Student: The target is phosphocarrier protein HPr: MKNIIVHVPFEEGLHARPASEITKLCQKFVSDITFIKDTTQIDPKSILGILTLGAGKGDEIRVEVSGEDEEEAVKAIEEFFKEA

The starting antibody Fv, numbered sequentially along each chain: VH: QVQLVESGGGVVRPGRSLRLSCAASGFTFSKYDFNWVRQAPGKGLEWVAYISSGGSIKYYRDSVKGRFTISRDDSKNTLYLQMNSLRTEDTAVYYCARQPYITIDPDGNIYWDVVWGLGTTVTVSS VL: DIVMTQSPLSLSVTPGEPASISCRSSQSLVIGNGLNLLDWYLQKPGHSPQLLIYLASNRFSGVPDRFSGSGSGTEYTLKISRVEAEDVGVYYCMQPSPKSTTFGQGTKLEIK

Predicted structure:
């Protein structure tokens, strides 16, 4: 299991376009992925989960990844949130 | 053809268990979240449980927590609801439903897709 | 939990006349960049629910254009411009948030 923290870089937060990109990215991996903001947990392989997380620019999201490809998934997620 | 078919309903006494199944076809099951929704006779729709596409996130209505377990087997394209310690107030038609799926086209337009099963009846009575 | 309150709970309508159903949520249903996370369903007698309107105002595929949805924030309305016999059933508003999906009480529509 891997744990990382990312910060939302998008001016309008995790709106529909970045939410769709995150979903597609996470669905490439077999690992279980959880995004956690405050007390809310969602599976980022679900776009509606991401949209209902309520994450705005600068918000901290804790990411938990567990599975066979967890190292690759963590790296991809970190890169996505840094490149914005 | 996109389809959800529930089974496993029946008549049982209070305190007993049932396991509902929902067989899916016509789409990539592993990509989607699912809900169980129930409807007591003559009453409205009531959400019961949710499971995420990875199976790692599950939510339950308070009245079923600790008694019901939602699960999925992606190799069989099947959603389950294990119902333990059944009560008379659990009597309902149980629907499986695919969580609304959002598609975003290149122009940014948002499309919404839903799938519901036909329901299976659970009756809990003495 | 977000409480969804429908009004009226029952309608009796002469065919060809308009109908209007309102739905109020206890919290704003606006998410992301202005999406109104509110769906309308029709459940015809003996059938499973079928989607009519998604995201407050969008007609689902195959739904007649006599159905329209409007509203934002905490107040939403479903309108039927001319009620037909096939429109009989129970109408539900619903917010589909994964953590706690909730339905309105339902509005039963009957033909007078």
């Amino acid at each position: 299991m891997k744990n990382i923290i990312v910060h939302v870089p998008f001016e309008e937060g995790l709106h529909a376009r970045p939410a769709s990109e995150i979903t597609k990215l996470c669905q490439k991996f077999v690992s279980d992925i959880t995004f956690i903001k405050d007390t809310t947990q969602i599976d980022p392989k679900s776009i509606l989960g991401i949209l209902t997380l309520g994450a705005g620019k600068g918000d901290e999201i804790r990411v938990e990844v567990s599975g066979e490809d967890e190292e690759e998934a963590v790296k991809a997620i970190e890169e996505f949130f840094k490149e914005a | 053809q996109v389809q959800l078919v529930e089974s496993g309903g029946g008549v049982v006494r209070p305190g007993r268990s049932l396991r509902l199944s929902c067989a899916a076809s016509g789409f990539t099951f592993s990509k989607y979240d699912f809900n169980w929704v129930r409807q007591a006779p003559g009453k409205g729709l009531e959400w019961v449980a949710y499971i995420s596409s990875g199976g790692s996130i599950k939510y339950y209505r308070d009245s079923v927590k600790g008694r019901f377990t939602i699960s999925r087997d992606d190799s069989k394209n099947t959603l389950y609801l294990q119902m333990n310690s059944l009560r008379t107030e659990d009597t309902a038609v149980y629907y499986c439903a695919r969580q609304p799926y959002i598609t975003i086209d290149p122009d940014g337009n948002i499309y919404w897709d839903v799938v519901w099963g036909l329901g299976t009846t659970v009756t809990v009575s003495s | 939990d977000i409480v969804m309150t429908q009004s009226p709970l029952s309608l009796s309508v002469t065919p060809g006349e308009p109908a209007s159903i309102s739905c109020r949520s206890s919290q704003s249903l606006v998410i992301g960049n202005g999406l109104n996370l509110l769906d309308w369903y029709l459940q015809k007698p003996g059938h499973s629910p079928q989607l009519l309107i998604y995201l407050a105002s969008n007609r689902f595929s195959g739904v007649p254009d006599r159905f329209s949805g409007s509203g934002s924030g905490t107040e939403y309305t479903l309108k039927i411009s001319r009620v037909e016999a096939e429109d009989v059933g129970v109408y539900y508003c619903m917010q589909p948030s994964p953590k706690s999906t909730t339905f309105g009480q339902g509005t039963k529509l009957e033909i007078k």

Tutor: Every structure and outcome here is a computed prediction rather than a measurement.

Student: Heavy-chain Tyr59 hydrogen-bonds to the backbone of target Gln41, and light-chain Leu37 rests against target Leu48. Does heavy-chain Y59F with light-chain L37N enhance affinity?

Tutor: No, predicted affinity is greatly diminished, and no reliable binding arrangement emerges. Losing either the hydroxyl or the hydrophobic contact could be responsible.

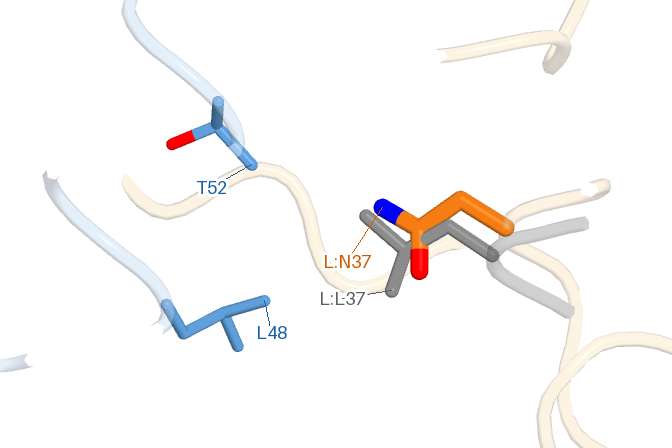
Light-chain L37N, overlaid on the parent's pose, near target Leu48 and Thr52 (old side chain gray, new orange, target blue). Each close-up shows one of several predicted models, with close polar atoms joined by dashes; the discussion ignores those that don't recur across predictions.

Student: Heavy-chain Pro106 has no stable contact, while light-chain Ile31 meets target Leu51. Does heavy-chain P106D with light-chain I31V bind better?

Tutor: Yes, predicted binding rises sharply, making this mutant the parent. Val31 keeps the Leu51 contact and Asp106 has no steady partner. Elsewhere, heavy-chain Ser56 bonds to target Asp32 and heavy-chain Pro100 reaches target Leu48, so the benefit may be indirect.

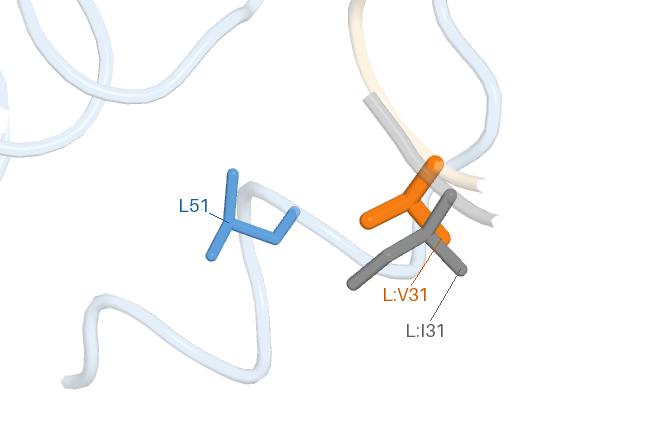
Light-chain I31V beside target Leu51.

Student: Heavy-chain Tyr50 grazes target Asp43, heavy-chain Ser53 hydrogen-bonds to it, and light-chain Gly32 skims the target's His15 loop. Categorise heavy-chain Y50N and S53R with light-chain G32Y.

Tutor: Strongly affinity-reducing, as modelled. Tyr32 nestles against that loop and Arg53 meets target Lys45, but that apparently cannot replace the lost Asp43 bonds.

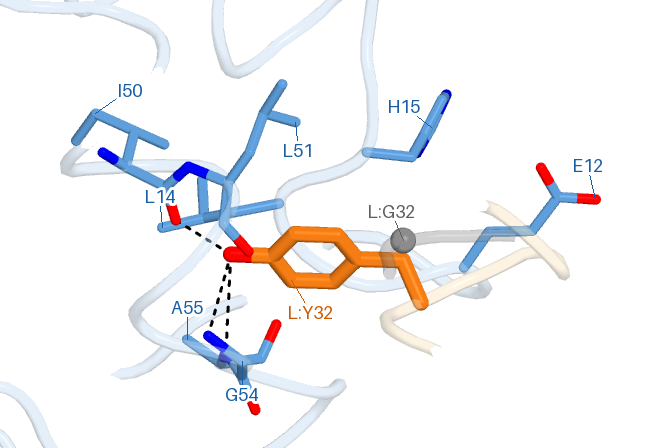
Light-chain G32Y among target Leu14, His15, Leu51 and Ala55.

Student: Heavy-chain Ile102 lies against target Ile47. Does the I102L mutant show enhanced affinity?

Tutor: Yes, predicted affinity is enhanced, and this becomes the parent. Leu102 retains the contact, and heavy-chain Trp112 now reaches Ile47 too. The different branching probably fits this hydrophobic patch better.

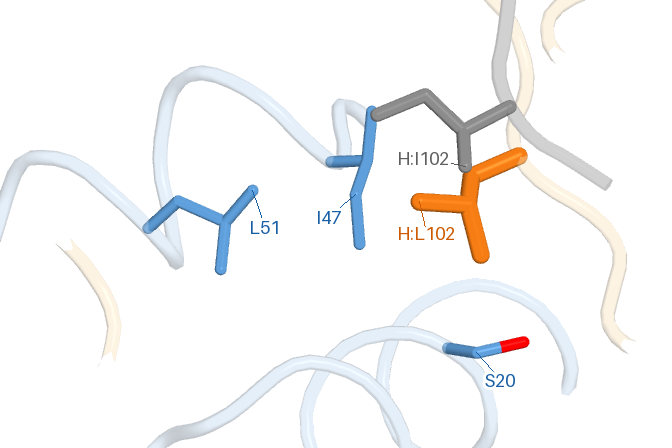
Heavy-chain I102L with target Ser20, Ile47 and Leu51.

Student: Heavy-chain Pro100 and light-chain Pro98 touch target Leu48; heavy-chain Ile104 touches target Ala16, Arg17 and Ser20. Do heavy-chain P100K and I104L with light-chain P98R improve binding?

Tutor: No, predicted binding is much worse, with no dependable model of the complex. Long, charged side chains replacing rigid prolines plausibly suit Leu48 poorly.

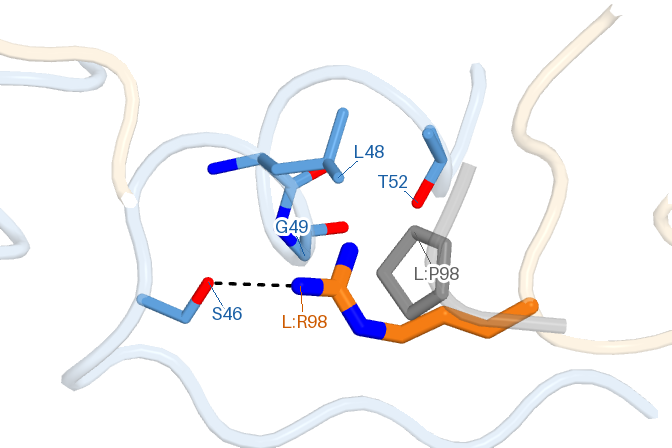
Light-chain P98R near target Leu48 and Thr52.

Student: Heavy-chain Asp33 abuts the similarly charged target Asp43. Light-chain Gly32 brushes target Leu14, His15 and Leu51, and light-chain Pro96 contacts target Leu48. Categorise heavy-chain D33Q with light-chain G32R and P96Y.

Tutor: Affinity-neutral in the prediction, so the parent stays. Gln33 bonds to Asp43, Arg32 bonds to target Ala55's backbone, and Tyr96 still meets Leu48. Hydrophobic contacts lost elsewhere may cancel the gains.

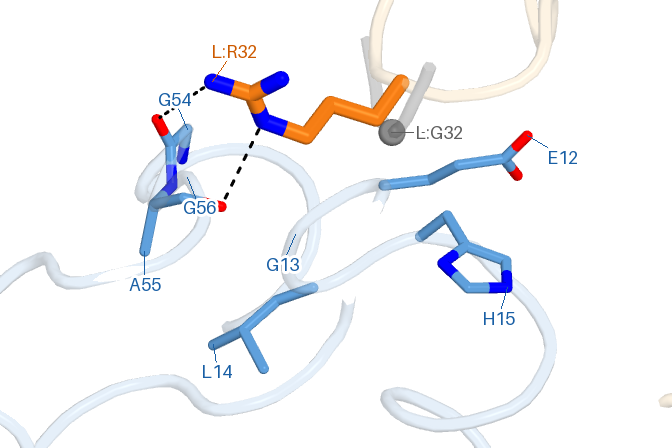
Light-chain G32R near target Gly13, Ala55 and Gly56.

Student: Light-chain Lys99 has no consistent target partner. Does K99L enhance affinity?

Tutor: No, computed affinity is greatly diminished. Leu99 reaches target Thr40, but heavy-chain Lys31 loses its bond to target Gln27, and heavy-chain Pro100 leaves target Leu48. Other contacts form, so these changes don't clearly explain the drop.

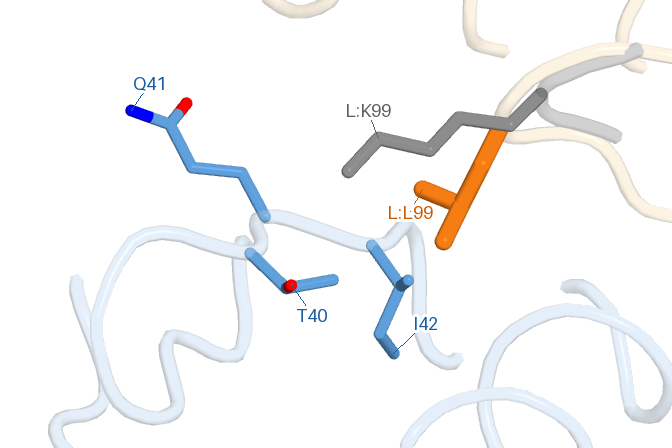
Light-chain K99L beside target Thr40, Gln41 and Ile42.

Student: Heavy-chain Asp33 adjoins target Asp43, light-chain Asn33 bonds to target Glu12, and light-chain Lys99 remains unpartnered. Does heavy-chain D33E with light-chain N33D and K99L bind better?

Tutor: Yes, predicted binding goes up, and all three mutations carry forward. Glu33 hydrogen-bonds to target Ser46, while light-chain Asp33 and Leu99 touch target His15 and Thr40, respectively. Both acids sit near target acids, but glutamate's longer reach may compensate. The effect of K99L evidently depends on what accompanies it, or is outweighed.

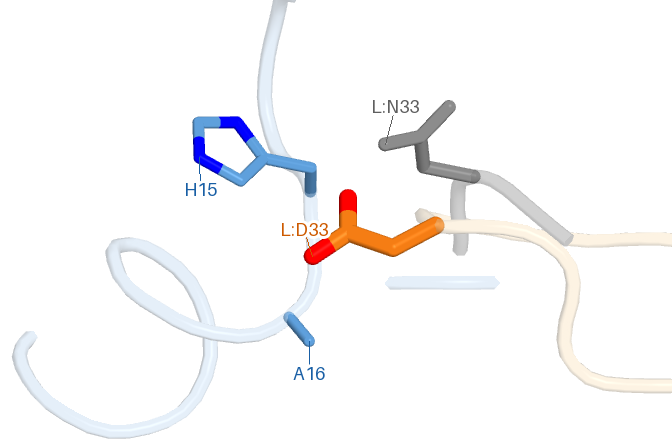
Light-chain N33D near target His15 and Ala16, with the old binder overlaid on the new pose.

Student: On the heavy chain, Ser53 bonds to target Asp43, Ile57 lies across target Thr34 and Gln41 through Asp43, and Tyr101 bonds to target Gln27. Categorise S53Y with I57N and Y101Q.

Tutor: Predicted to be strongly affinity-reducing. Tyr53 meets target Gln27 and Lys45, Asn57 only grazes Asp43, and Gln101 has no lasting partner. All three surrender contacts, so any could contribute.

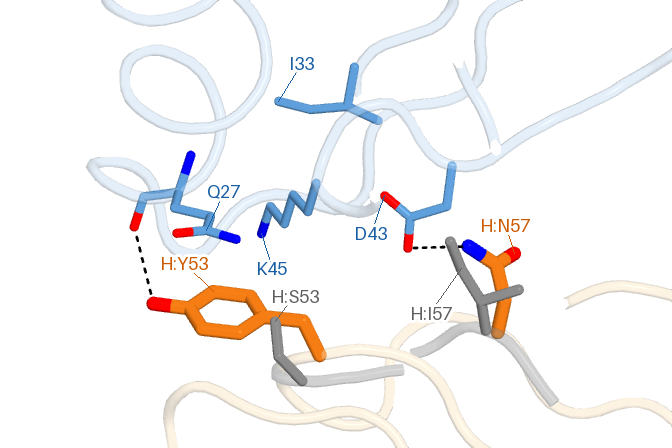
Heavy-chain I57N and S53Y near target Gln27, Asp43 and Lys45, with the old binder overlaid on the new pose.

Student: Light-chain Asp33 touches target His15, near negatively charged target Glu12. Does the reversal, D33N, enhance affinity?

Tutor: No, predicted affinity is comparable, so Asp33 stays. Asn33 also touches His15, suggesting that this charge matters little. That points to heavy-chain D33E as the mutation compensating for light-chain K99L.

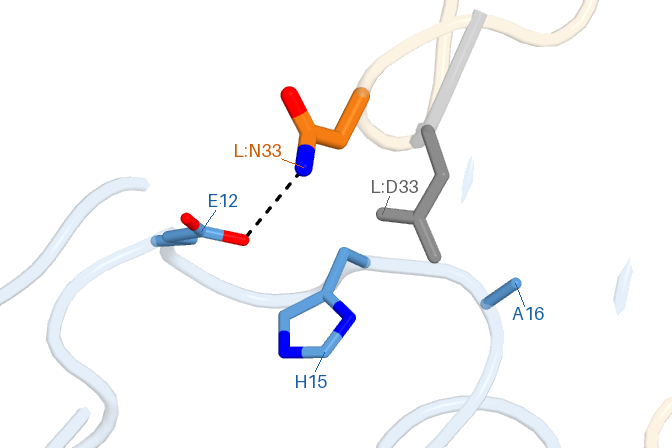
Light-chain D33N near target Glu12, His15 and Ala16.

Student: Heavy-chain Gly54 skims target Asp32 and Asp43, and light-chain Leu35 brushes target Leu51. Does heavy-chain G54D with light-chain L35T improve binding?

Tutor: No, modelled binding is far worse. Asp54 sits close to both target acids, neighbouring heavy-chain Ser56 loses a bond to Asp32, and Thr35 makes no regular contact. Charge repulsion is a likely cause, though L35T may contribute.

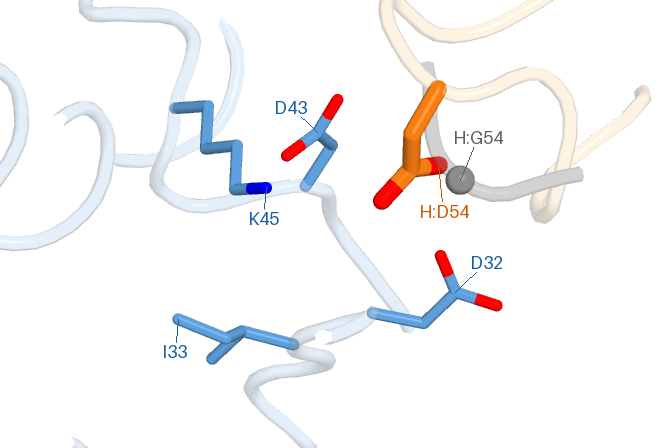
Heavy-chain G54D near target Asp32, Asp43 and Lys45.

Student: Heavy-chain Tyr101 bonds to target Gln27, heavy-chain Ile104 rests on target Ala16 and Ile47, and light-chain Asp33 meets target His15. Categorise heavy-chain Y101N and I104S with light-chain D33L.

Tutor: Strongly affinity-reducing, as computed. Asn101 keeps a Gln27 bond, and Leu33 only grazes the His15 loop. Ser104 bonds to target Lys24, which loses the salt bridge it makes with heavy-chain Asp106 in the parent. Giving up that bridge and Ile104's hydrophobic contacts probably hurts.

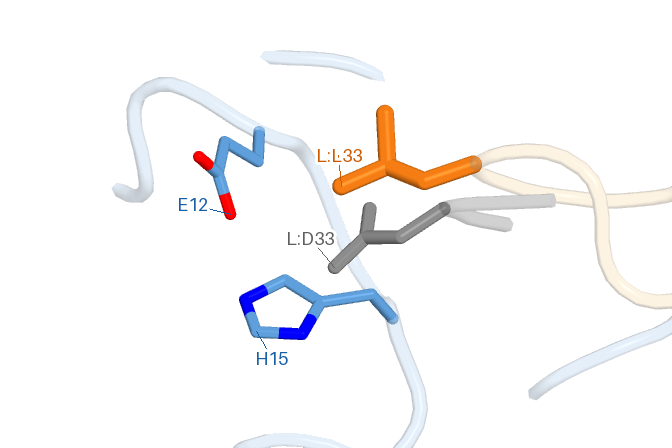
Light-chain D33L near target Glu12 and His15, with the old binder overlaid on the new pose.

Student: Heavy-chain Gly108 just reaches target Arg17. Does the G108D mutant show enhanced affinity?

Tutor: No, expected affinity is comparable, and the parent stays. Asp108 forms a salt bridge with Arg17, but the cost of shedding water or losing glycine's flexibility may offset it.

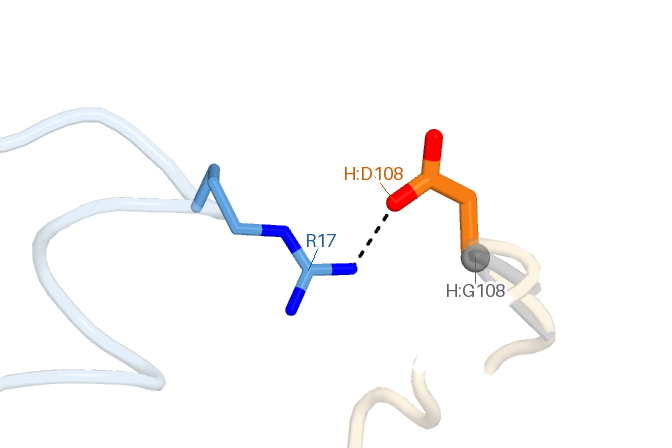
Heavy-chain G108D beside target Arg17.

Student: Heavy-chain Ser53 bonds to target Asp43 through both backbone and side chain, while heavy-chain Tyr111 has no stable partner. Does S53P with Y111E bind better?

Tutor: No, predicted binding falls steeply. Pro53 touches target Lys45 and Ser46, and Glu111 stays unpartnered. Proline has neither a backbone NH nor a hydroxyl to offer Asp43, a plausible cause, although Y111E came with it.

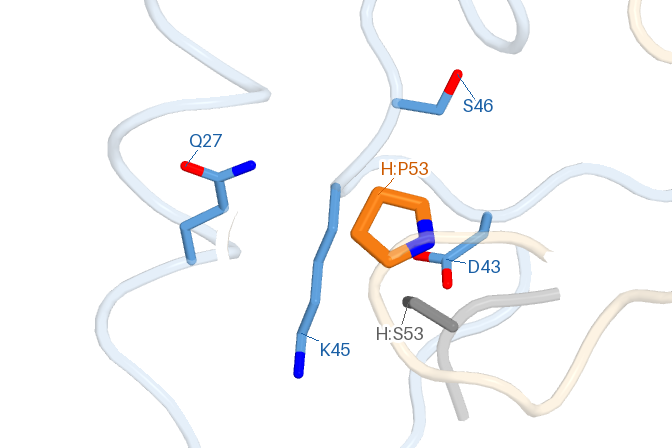
Heavy-chain S53P near target Asp43, Lys45 and Ser46.

Student: Heavy-chain Ile104 contacts target Ala16 and Ile47, light-chain Gly32 brushes target His15 and Leu51, and light-chain Asp33 meets His15. Categorise heavy-chain I104M with light-chain G32I and D33T.

Tutor: Affinity-reducing in the prediction. Ile32 settles against Leu51, but Met104 keeps only Ala16, Thr33 loses His15, and heavy-chain Asp106 loses its salt bridge. The losses seem to outweigh the gain.

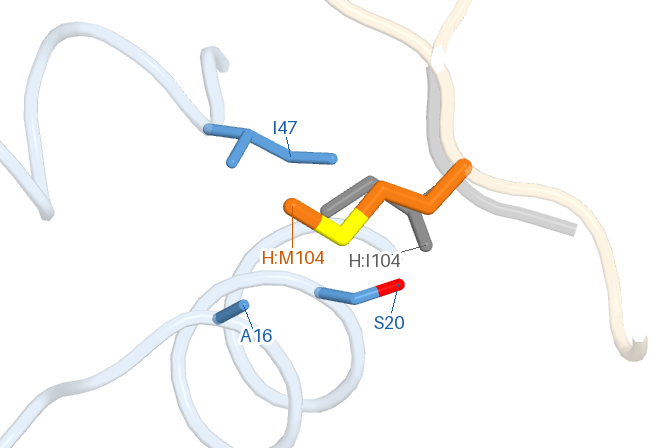
Heavy-chain I104M near target Ala16, Ser20 and Ile47.

Student: Heavy-chain Ser56 bonds to target Asp32 and Thr34, heavy-chain Tyr59 bonds to target Gln41's backbone, and light-chain Gly32 skims target His15 and Leu51. Do heavy-chain S56V and Y59K with light-chain G32V enhance affinity?

Tutor: No, modelled affinity is diminished. Val56 merely rests against Asp32, Lys59 finds no lasting partner, and light-chain Val32 meets His15 and Leu51. The added packing probably cannot repay the missing hydrogen bonds.

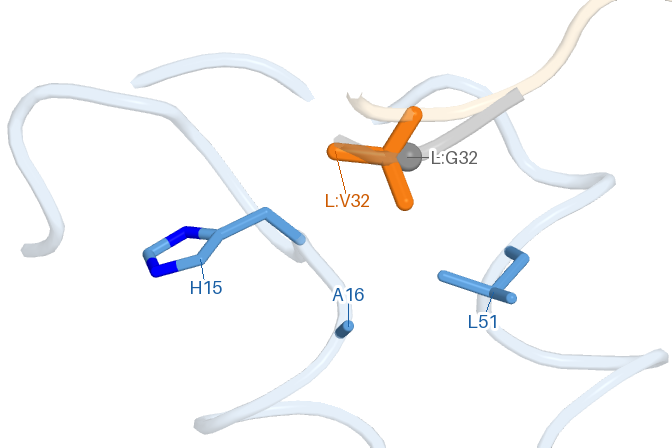
Light-chain G32V near target His15, Ala16 and Leu51.

Student: Which design is best overall?

Tutor: The one carrying heavy-chain D33E, I102L and P106D with light-chain I31V, N33D and K99L, predicted to bind far better than the start: VH: QVQLVESGGGVVRPGRSLRLSCAASGFTFSKYEFNWVRQAPGKGLEWVAYISSGGSIKYYRDSVKGRFTISRDDSKNTLYLQMNSLRTEDTAVYYCARQPYLTIDDDGNIYWDVVWGLGTTVTVSS VL: DIVMTQSPLSLSVTPGEPASISCRSSQSLVVGDGLNLLDWYLQKPGHSPQLLIYLASNRFSGVPDRFSGSGSGTEYTLKISRVEAEDVGVYYCMQPSPLSTTFGQGTKLEIK

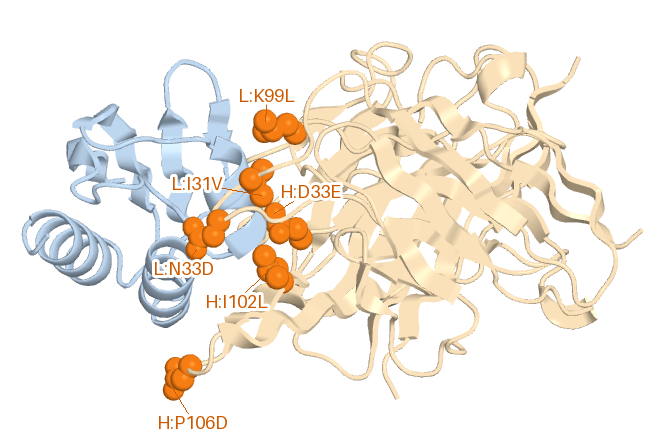
The final complex, with the target pale blue, the binder pale orange and the mutated side chains as orange spheres.

Student: What does this target want from a binder?

Tutor: The predictions favor hydrophobic cover for its helical patch: heavy-chain Leu102 and Ile104 on target Ile47, heavy-chain Trp112 with light-chain Leu37 and Pro96 on target Leu48, and light-chain Val31 on target Leu51.

They also favor heavy-chain hydrogen bonds: the small hydroxyl side chains of Ser53 and Ser56 to target Asp43 and Asp32, Tyr59 to target Gln41, and Glu33 to target Ser46. Heavy-chain Ile57 adds packing, and heavy-chain Asp106 pairs with target Lys24.

They disfavor replacing those serines, putting an acid at heavy-chain position 54, or bringing polar or charged side chains onto the hydrophobic patch, though these lessons come from combined mutations. Extra contacts from enlarging light-chain Gly32 never come with a predicted improvement.